Interviewer: An arginine stands on a helix beside a run of strands in our target, a DUF4304 domain-containing protein.

The target sequence is: MSRYAATTAVSSEHRRAEIERTLRRYGADGFAYATQGRRAMVEFAMTGRRVRFTLTLPDPSDERFTLTPTGRDRTQAAAEREYEQAVRQSWAALALVIKAKLEAIEAGISTLDAEFLAGIVLPDGSTVGERTVPQIDAAYAGSTLPALLPGGAR

The starting minibinder is: DNVDYEELFDLGKDPNWEEIFEEKLRIILRQIFGKSEEEIDEILKKEGREMTPESYVDEDGDEIVEGTFRNGENEFDLMILRFFRRRR

This is the structural model for those sequences.
């Protein structure tokens, strides 16, 4: 049991290190990482922007981990292995997304602001996504297109 | 409040490093993890916590500041704060 928990922590460390190495290669000025419970934060600084990602990792009590496909209980060890795999996949997906966006920026296909817009940290510490997603939801619910950000971004 | 990465690079030389590092952890817990002040006080309490700051220059010449915080008494697993700055 403790070996599987330690293996999960090591696997997460490897993906975090991979993300950091990629960011350093593409010229990031800094990198921060924090995790508490099932929440994790990755933040980097590049070209005058701070960009933040927040992850919610899978719930280990979810039936996808505790039950077999036929609905029988998994052993604790088997459930831990299924969970460990899902956590690794979550981090691998983030690493892949970040690398692909940075490659597009380097190739001149896109820009930092365009690719990481939702994660851009504003002066009050919130992200653009945190400010705009509720307005997007409201627009679809009401068929109205309100201003998405202060300053009239349309 | 935002976390200011530049303030962390001199942390290992400051005799008050523990207090400074704790304040940055408090900001992160409040702003990013949405913790109340009471929850933050419990997470950061001195009983059962391990906090290991480190500052060095790596083989590429980058300055690294790394802090690890853990407190197993309140189910807080691990927080790693890692910052780097190119010095070339």
């Amino acid at each position: 049991m403790s070996r599987y928990a330690a293996t999960t922590a090591v696997s997460s460390e490897h993906r975090r290190a991979e993300i950091e190495r990629t960011l350093r290669r593409y010229g990031a000025d800094g990198f921060a990482y924090a995790t508490q419970g099932r929440r994790a934060m990755v933040e980097f600084a590049m070209t005058g922007r701070r960009v933040r990602f927040t992850l919610t990792l899978p719930d280990p009590s979810d039936e996808r981990f505790t039950l077999t496909p036929t609905g029988r209980d998994r052993t604790q060890a088997a459930a831990e292995r299924e969970y460990e795999q899902a956590v690794r996949q979550s981090w691998a997906a983030l690493a892949l997304v970040i690398k692909a966006k940075l490659e597009a920026i380097e190739a001149g296909i896109s820009t930092l602001d365009a690719e990481f817009l939702a994660g851009i940290v504003l002066p009050d510490g919130s992200t653009v996504g945190e400010r705009t997603v509720p307005q997007i939801d409201a627009a679809y619910a009401g068929s109205t297109l309100p201003a998405l950000l202060p300053g009239g971004a349309r | 409040d935002n976390v200011d990465y530049e303030e962390l690079f001199d942390l290992g030389k400051d005799p008050n490093w523990e207090e400074i590092f704790e304040e940055k952890l408090r900001i992160i817990l409040r702003q990013i993890f949405g913790k109340s002040e009471e929850e933050i006080d419990e997470i950061l309490k001195k009983e059962g916590r391990e906090m290991t700051p480190e500052s060095y220059v790596d083989e590429d010449g980058d300055e690294i500041v790394e802090g690890t915080f853990r407190n197993g008494e309140n189910e807080f697993d691990l927080m790693i704060l890692r910052f780097f700055r190119r010095r070339r």

How do they meet?

Designer: That arginine, target Arg24, forms salt bridges with binder Asp58 and Asp62. Binder Phe84 rests beside it, and the binder's third strand lies along target Tyr33 to Gln36. Every structure and outcome here is computed, and none comes from a binding measurement.

Interviewer: Is the binder variant F33L/K35I/R82H stronger or weaker than the start?

Designer: Phe33 covers target Ala34 to Gln36 and Arg39, Lys35 hydrogen-bonds to target Gln36, and Arg82 pairs with target Glu20. The prediction is weaker. No reliable pose emerges, so the cause is unclear.

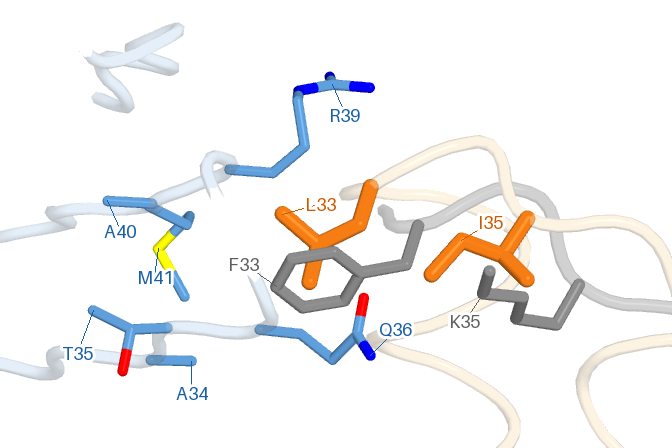
F33L/K35I near target Ala34, Gln36 and Arg39, with old side chains gray, new ones orange and target residues blue. The close-ups each come from a single predicted structure, whose polar contacts are dashed; some don't hold up in repeat predictions, and the text doesn't count them.

Interviewer: How does Y5H/R82K/R85Y change binding?

Designer: Tyr5 touches target Ala32 and Glu43, Arg82 pairs with target Glu20, and Arg85 grazes target Asp29. The trial erodes predicted binding. Lys82 keeps the salt bridge while His5 and Tyr85 find no lasting partner, so losing Tyr5 may be the cost.

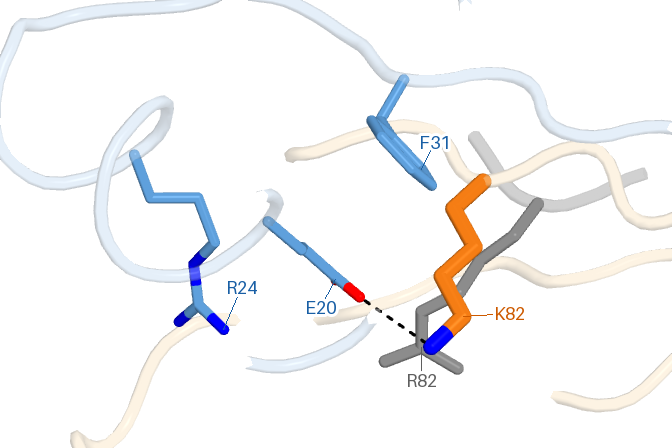
R82K near target Glu20, Arg24 and Phe31.

Interviewer: Where does Y5V/R85K/R86K land against the start?

Designer: Besides Tyr5 and Arg85, it replaces loop residue Arg86, which brushes target Arg24. It is predicted to land below. Lys86 hydrogen-bonds to that arginine's backbone, but Lys85 and Val5 hold nothing, valine probably being too short.

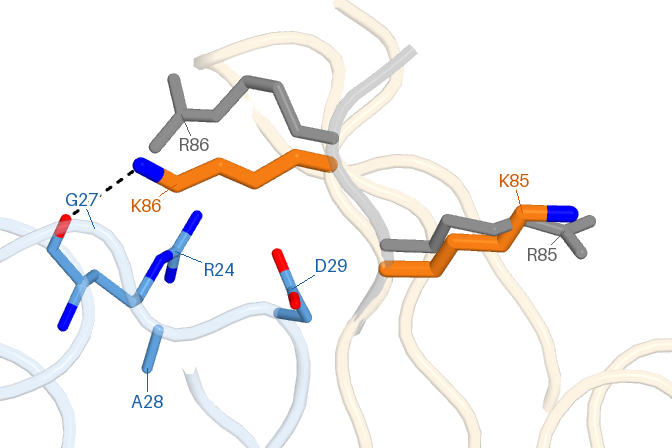
R85K/R86K near target Arg24, Gly27 and Asp29.

Interviewer: Is F76T/M79L worse at binding?

Designer: In the third strand, Phe76 rests on target Gln36 and Met79 on target Ala34. No, it is modelled as equivalent. Thr76 lets go, but binder Leu79 and Leu81 take over those two contacts, which may compensate.

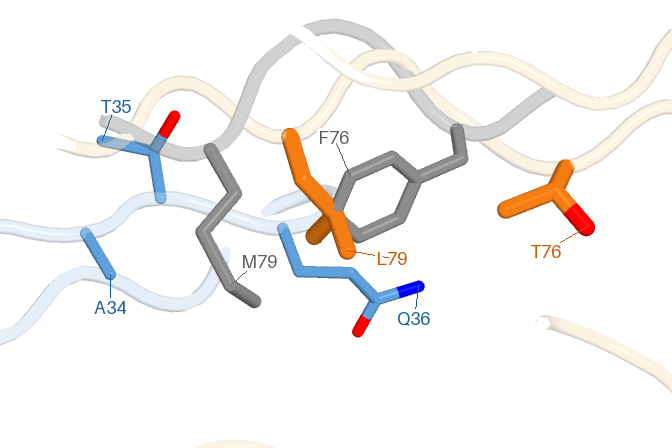
F76T/M79L near target Ala34, Thr35 and Gln36.

Interviewer: Is D58N/M79L/I80R stronger or weaker?

Designer: Asp58 pairs with target Arg24, while Met79 and Ile80 touch target Ala34 and Tyr33. Neither, the prediction is about level. Asn58 loses the salt bridge, but binder Asp60 picks it up, perhaps balancing things. Leu79 meets target Gln36, and Arg80 makes a backbone hydrogen bond with target Thr35.

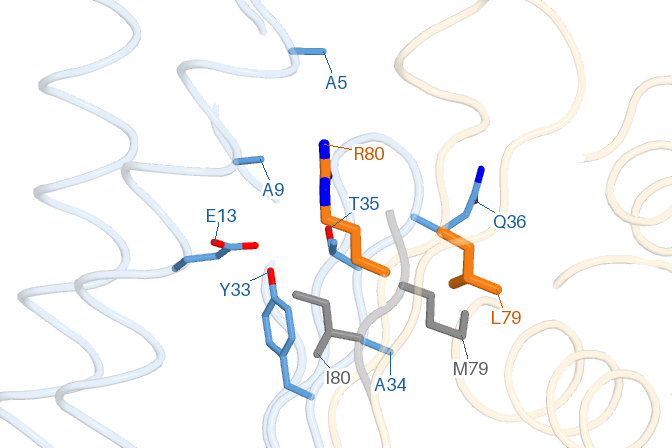
M79L/I80R near target Tyr33, Thr35 and Gln36.

Interviewer: What does I80L/F83L do?

Designer: Ile80 lies against target Tyr33, and loop residue Phe83 against target Ala32. Computed binding drops. Both leucines only skim the target, and binder Asp58 and Met79 lose contacts, suggesting a looser fit. The start remains the best design so far.

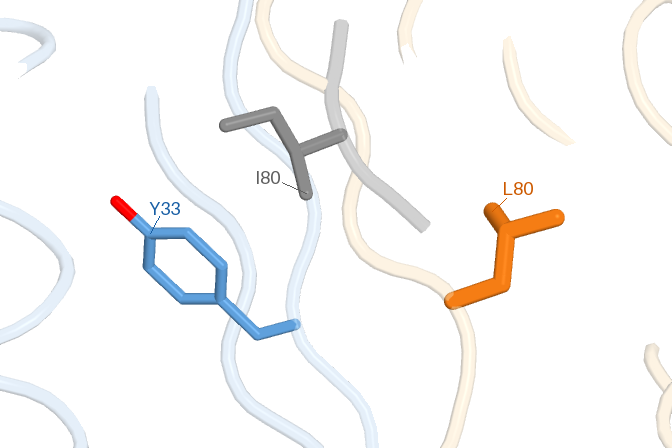
I80L near target Tyr33, with the old binder laid onto the new pose.

Interviewer: Where does D60E/D77Y/L81V land?

Designer: Loop residue Asp60 grazes target Arg24. In the third strand, Asp77 has no stable partner and Leu81 brushes target Tyr33. The prediction is far above the start, and all three changes carry forward.

The pose shifts. Glu60 forms a salt bridge with target Arg24, and binder Tyr77, Met79 and Val81 make backbone hydrogen bonds with target Thr35, Tyr33 and Phe31. Binder Phe83 now occupies the patch Phe84 held. Pairing strand to strand probably helps, though no single change can be credited.

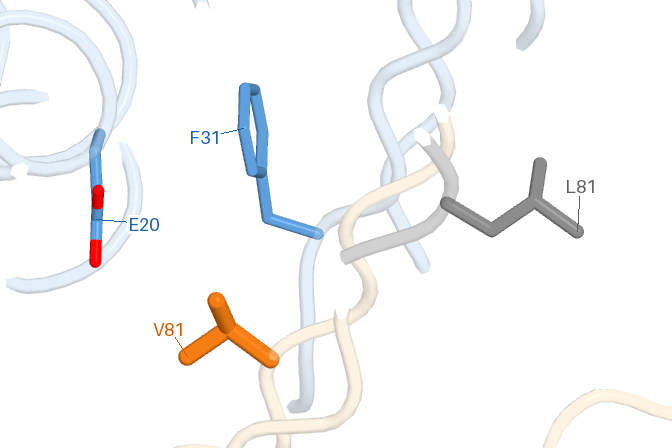
L81V near target Glu20 and Phe31, with the old binder laid onto the new pose.

Interviewer: Is E60D/Y77E worse than that design?

Designer: Glu60 holds target Arg24, and Tyr77 leans on target Tyr33. Yes, it is predicted to be worse. Glu77 keeps only the backbone bond, and Asp60 hardly reaches the arginine. The shorter side chain may matter, but the two changes aren't separated.

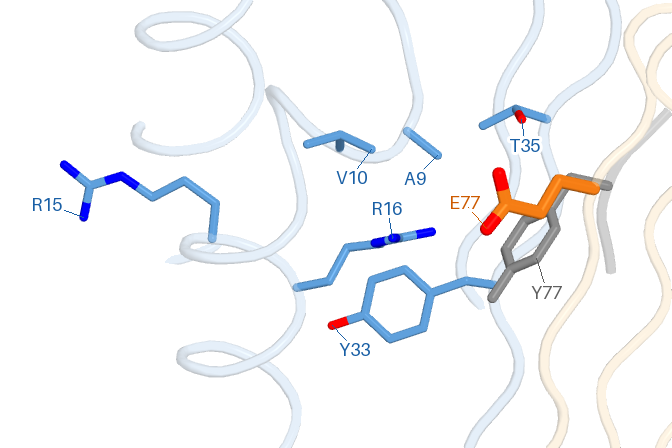
Y77E near target Arg16, Tyr33 and Thr35.

Interviewer: Is P53L/I80L/F83Y stronger or weaker?

Designer: Pro53, in the first strand, has no regular contact. Ile80 skims target Phe31 and Ala32, and Phe83 nestles among target Glu20, Leu23, Arg24 and Ala28 to Phe31. The prediction is stronger, and these changes are kept. Tyr83 holds that patch and adds a hydrogen bond to the backbone of target Glu20, while Leu80 settles on target Ala32. Either could help, whereas Leu53 stays unengaged.

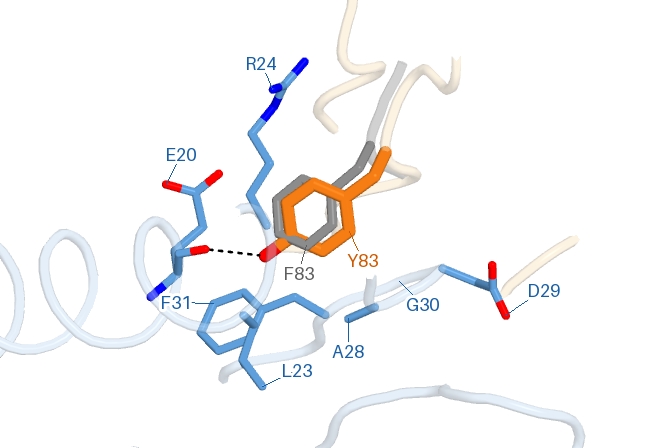
F83Y near target Glu20, Leu23, Arg24 and Phe31.

Interviewer: How does Y77E/M79L affect binding?

Designer: Tyr77 now contacts target Arg16 and Tyr33, and Met79 touches that same arginine. Predicted binding stays as it is. Both backbone bonds survive, and Leu79 lies against target Arg16, Phe31 and Tyr33, possibly offsetting the lost ring.

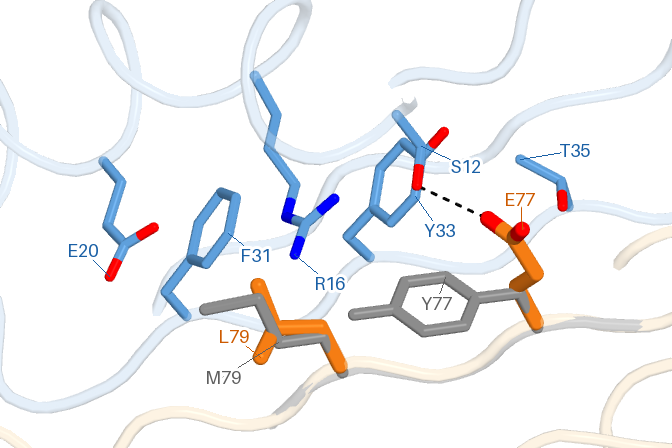
Y77E/M79L near target Arg16, Phe31, Tyr33 and Thr35.

Interviewer: Where does Y5R/L78Q/R82A land?

Designer: Tyr5 rests on target Ala32 and Arg50, Leu78 grazes target Tyr33 and Ala34, and Arg82 brushes target Asp29. It is modelled far below the best design so far. Arg5 loses contact, and Gln78 and Ala82 make backbone bonds with target Thr35 and Phe31. That suggests the strand has slipped by one residue.

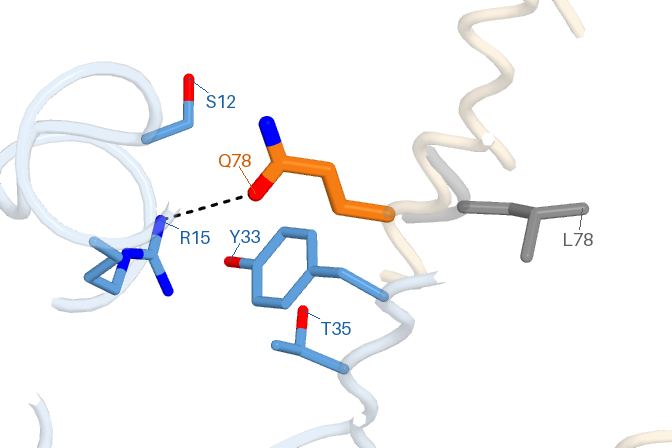
L78Q near target Tyr33 and Thr35, with the old binder laid onto the new pose.

Interviewer: Is L29N/K35S/E60F worse?

Designer: Helix residue Leu29 and loop residue Lys35 contact target Gln36, and Glu60 pairs with target Arg24. No, the prediction is equivalent. Asn29 makes only glancing contact, Ser35 hydrogen-bonds to target Arg39, and Phe60 lies against target Arg24. Packing there may stand in for the salt bridge.

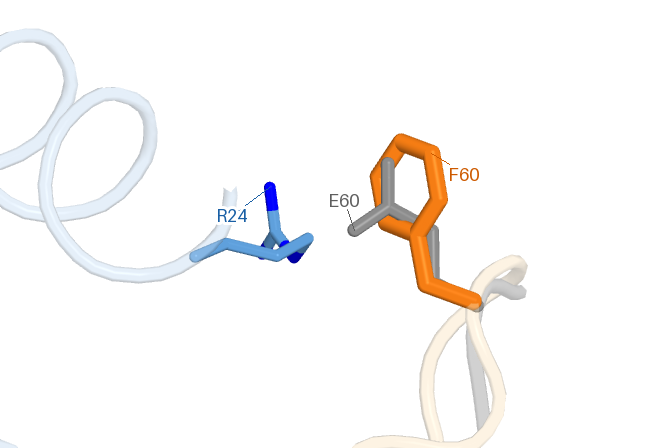
E60F beside target Arg24.

Interviewer: Is V3F/Y5V/R85N stronger or weaker?

Designer: Val3 bonds through its backbone to target Arg50, Tyr5 covers target Ala32 and Arg50, and Arg85 engages target Gly27 and Asp29. It is expected to be weaker. Phe3 keeps the backbone bond, but Val5 and Asn85 disengage, which plausibly explains the drop.

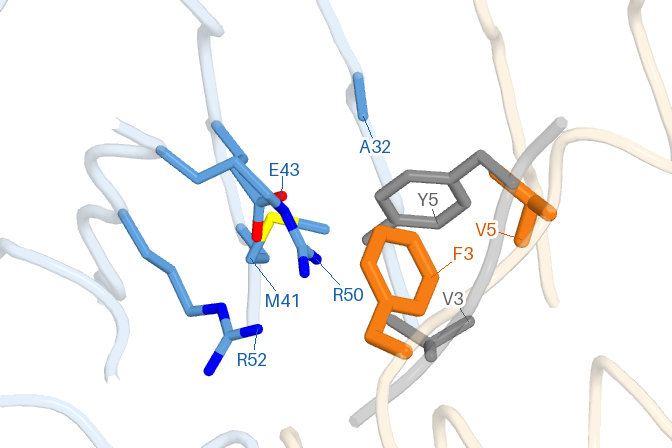
V3F/Y5V near target Ala32, Glu43 and Arg50.

Interviewer: What does I28W/D62Y/M79Q do?

Designer: Helix residue Ile28 grazes target Ala34, Asp62 in the second strand pairs with target Arg24, and Met79 touches target Arg16. It erodes modelled binding. Trp28 finds no partner, and Gln79 hydrogen-bonds to target Arg16. Tyr62 still touches target Arg24, but without the salt bridge, which may be the cost.

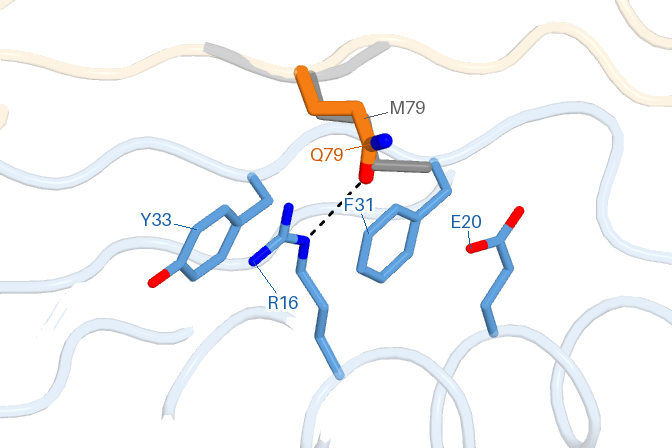
M79Q near target Arg16, Glu20 and Tyr33.

Interviewer: Where does D1N/F76W land?

Designer: Asp1 brushes target Asp124 and Gly125, and Phe76 rests on target Gln36. The prediction falls below the best design so far. Both new residues make similar contacts, but binder Phe33 and Lys35 lose some of theirs, so the larger ring may disturb its neighbours.

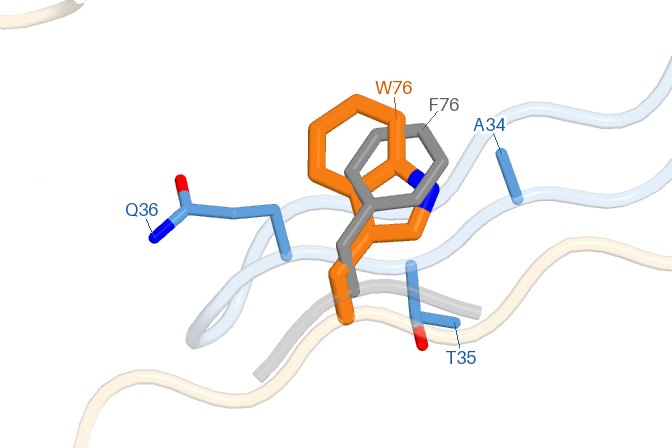
F76W near target Ala34, Thr35 and Gln36.

Interviewer: Is E75I/M79R worse?

Designer: In the third strand, Glu75 skims target Thr35 to Gly37, while Met79 touches target Arg16 and pairs backbones with target Tyr33. No, it is predicted to be better, and both changes stay. Arg79 keeps those contacts and adds a salt bridge to target Glu20, which may outweigh the like charge of target Arg16. Ile75 touches only lightly, though its share isn't isolated.

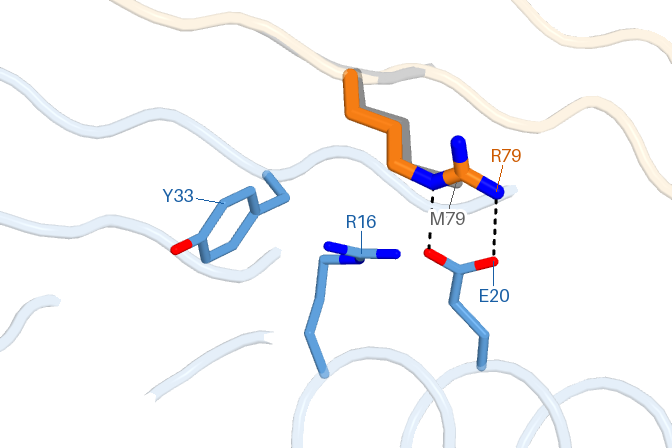
M79R near target Arg16, Glu20 and Tyr33.

Interviewer: Which design is best overall?

Designer: The one carrying P53L/D60E/E75I/D77Y/M79R/I80L/L81V/F83Y, predicted to bind far better than the start, with a confidently modelled interface.

Its sequence is: DNVDYEELFDLGKDPNWEEIFEEKLRIILRQIFGKSEEEIDEILKKEGREMTLESYVDEEGDEIVEGTFRNGENIFYLRLVRYFRRRR

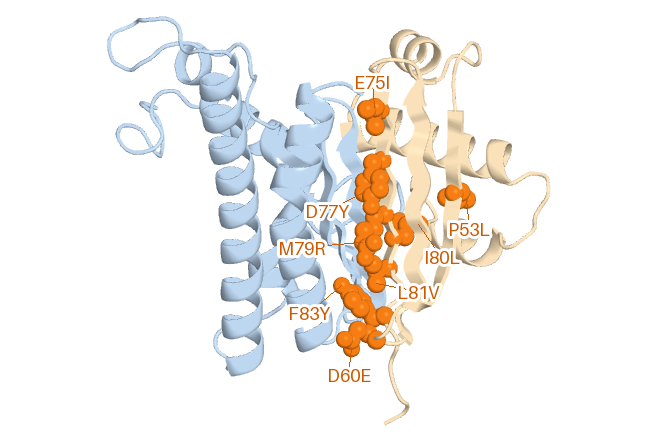
The final complex, with the target pale blue, the binder pale orange and side chains that differ from the start as orange spheres.

Interviewer: What does this target want from a binder?

Designer: The predictions favor a strand whose positions 77, 79 and 81 pair backbones with target Thr35, Tyr33 and Phe31. Arginine at binder position 79 reaches target Glu20, and leucine at 80 covers target Ala32. Just past the strand, they favor tyrosine at 83, tucked between the target's helix and strand. Target Arg24 suits an acid at binder position 62 and a side chain long enough to reach it at 60.

They also favor keeping binder Tyr5 over target Ala32, and binder Phe33 and Phe76 around target Gln36. They argue against replacing Tyr5, enlarging Phe76, removing the charge of Asp62 or shifting the strand pairing, though each warning comes from changes made in combination.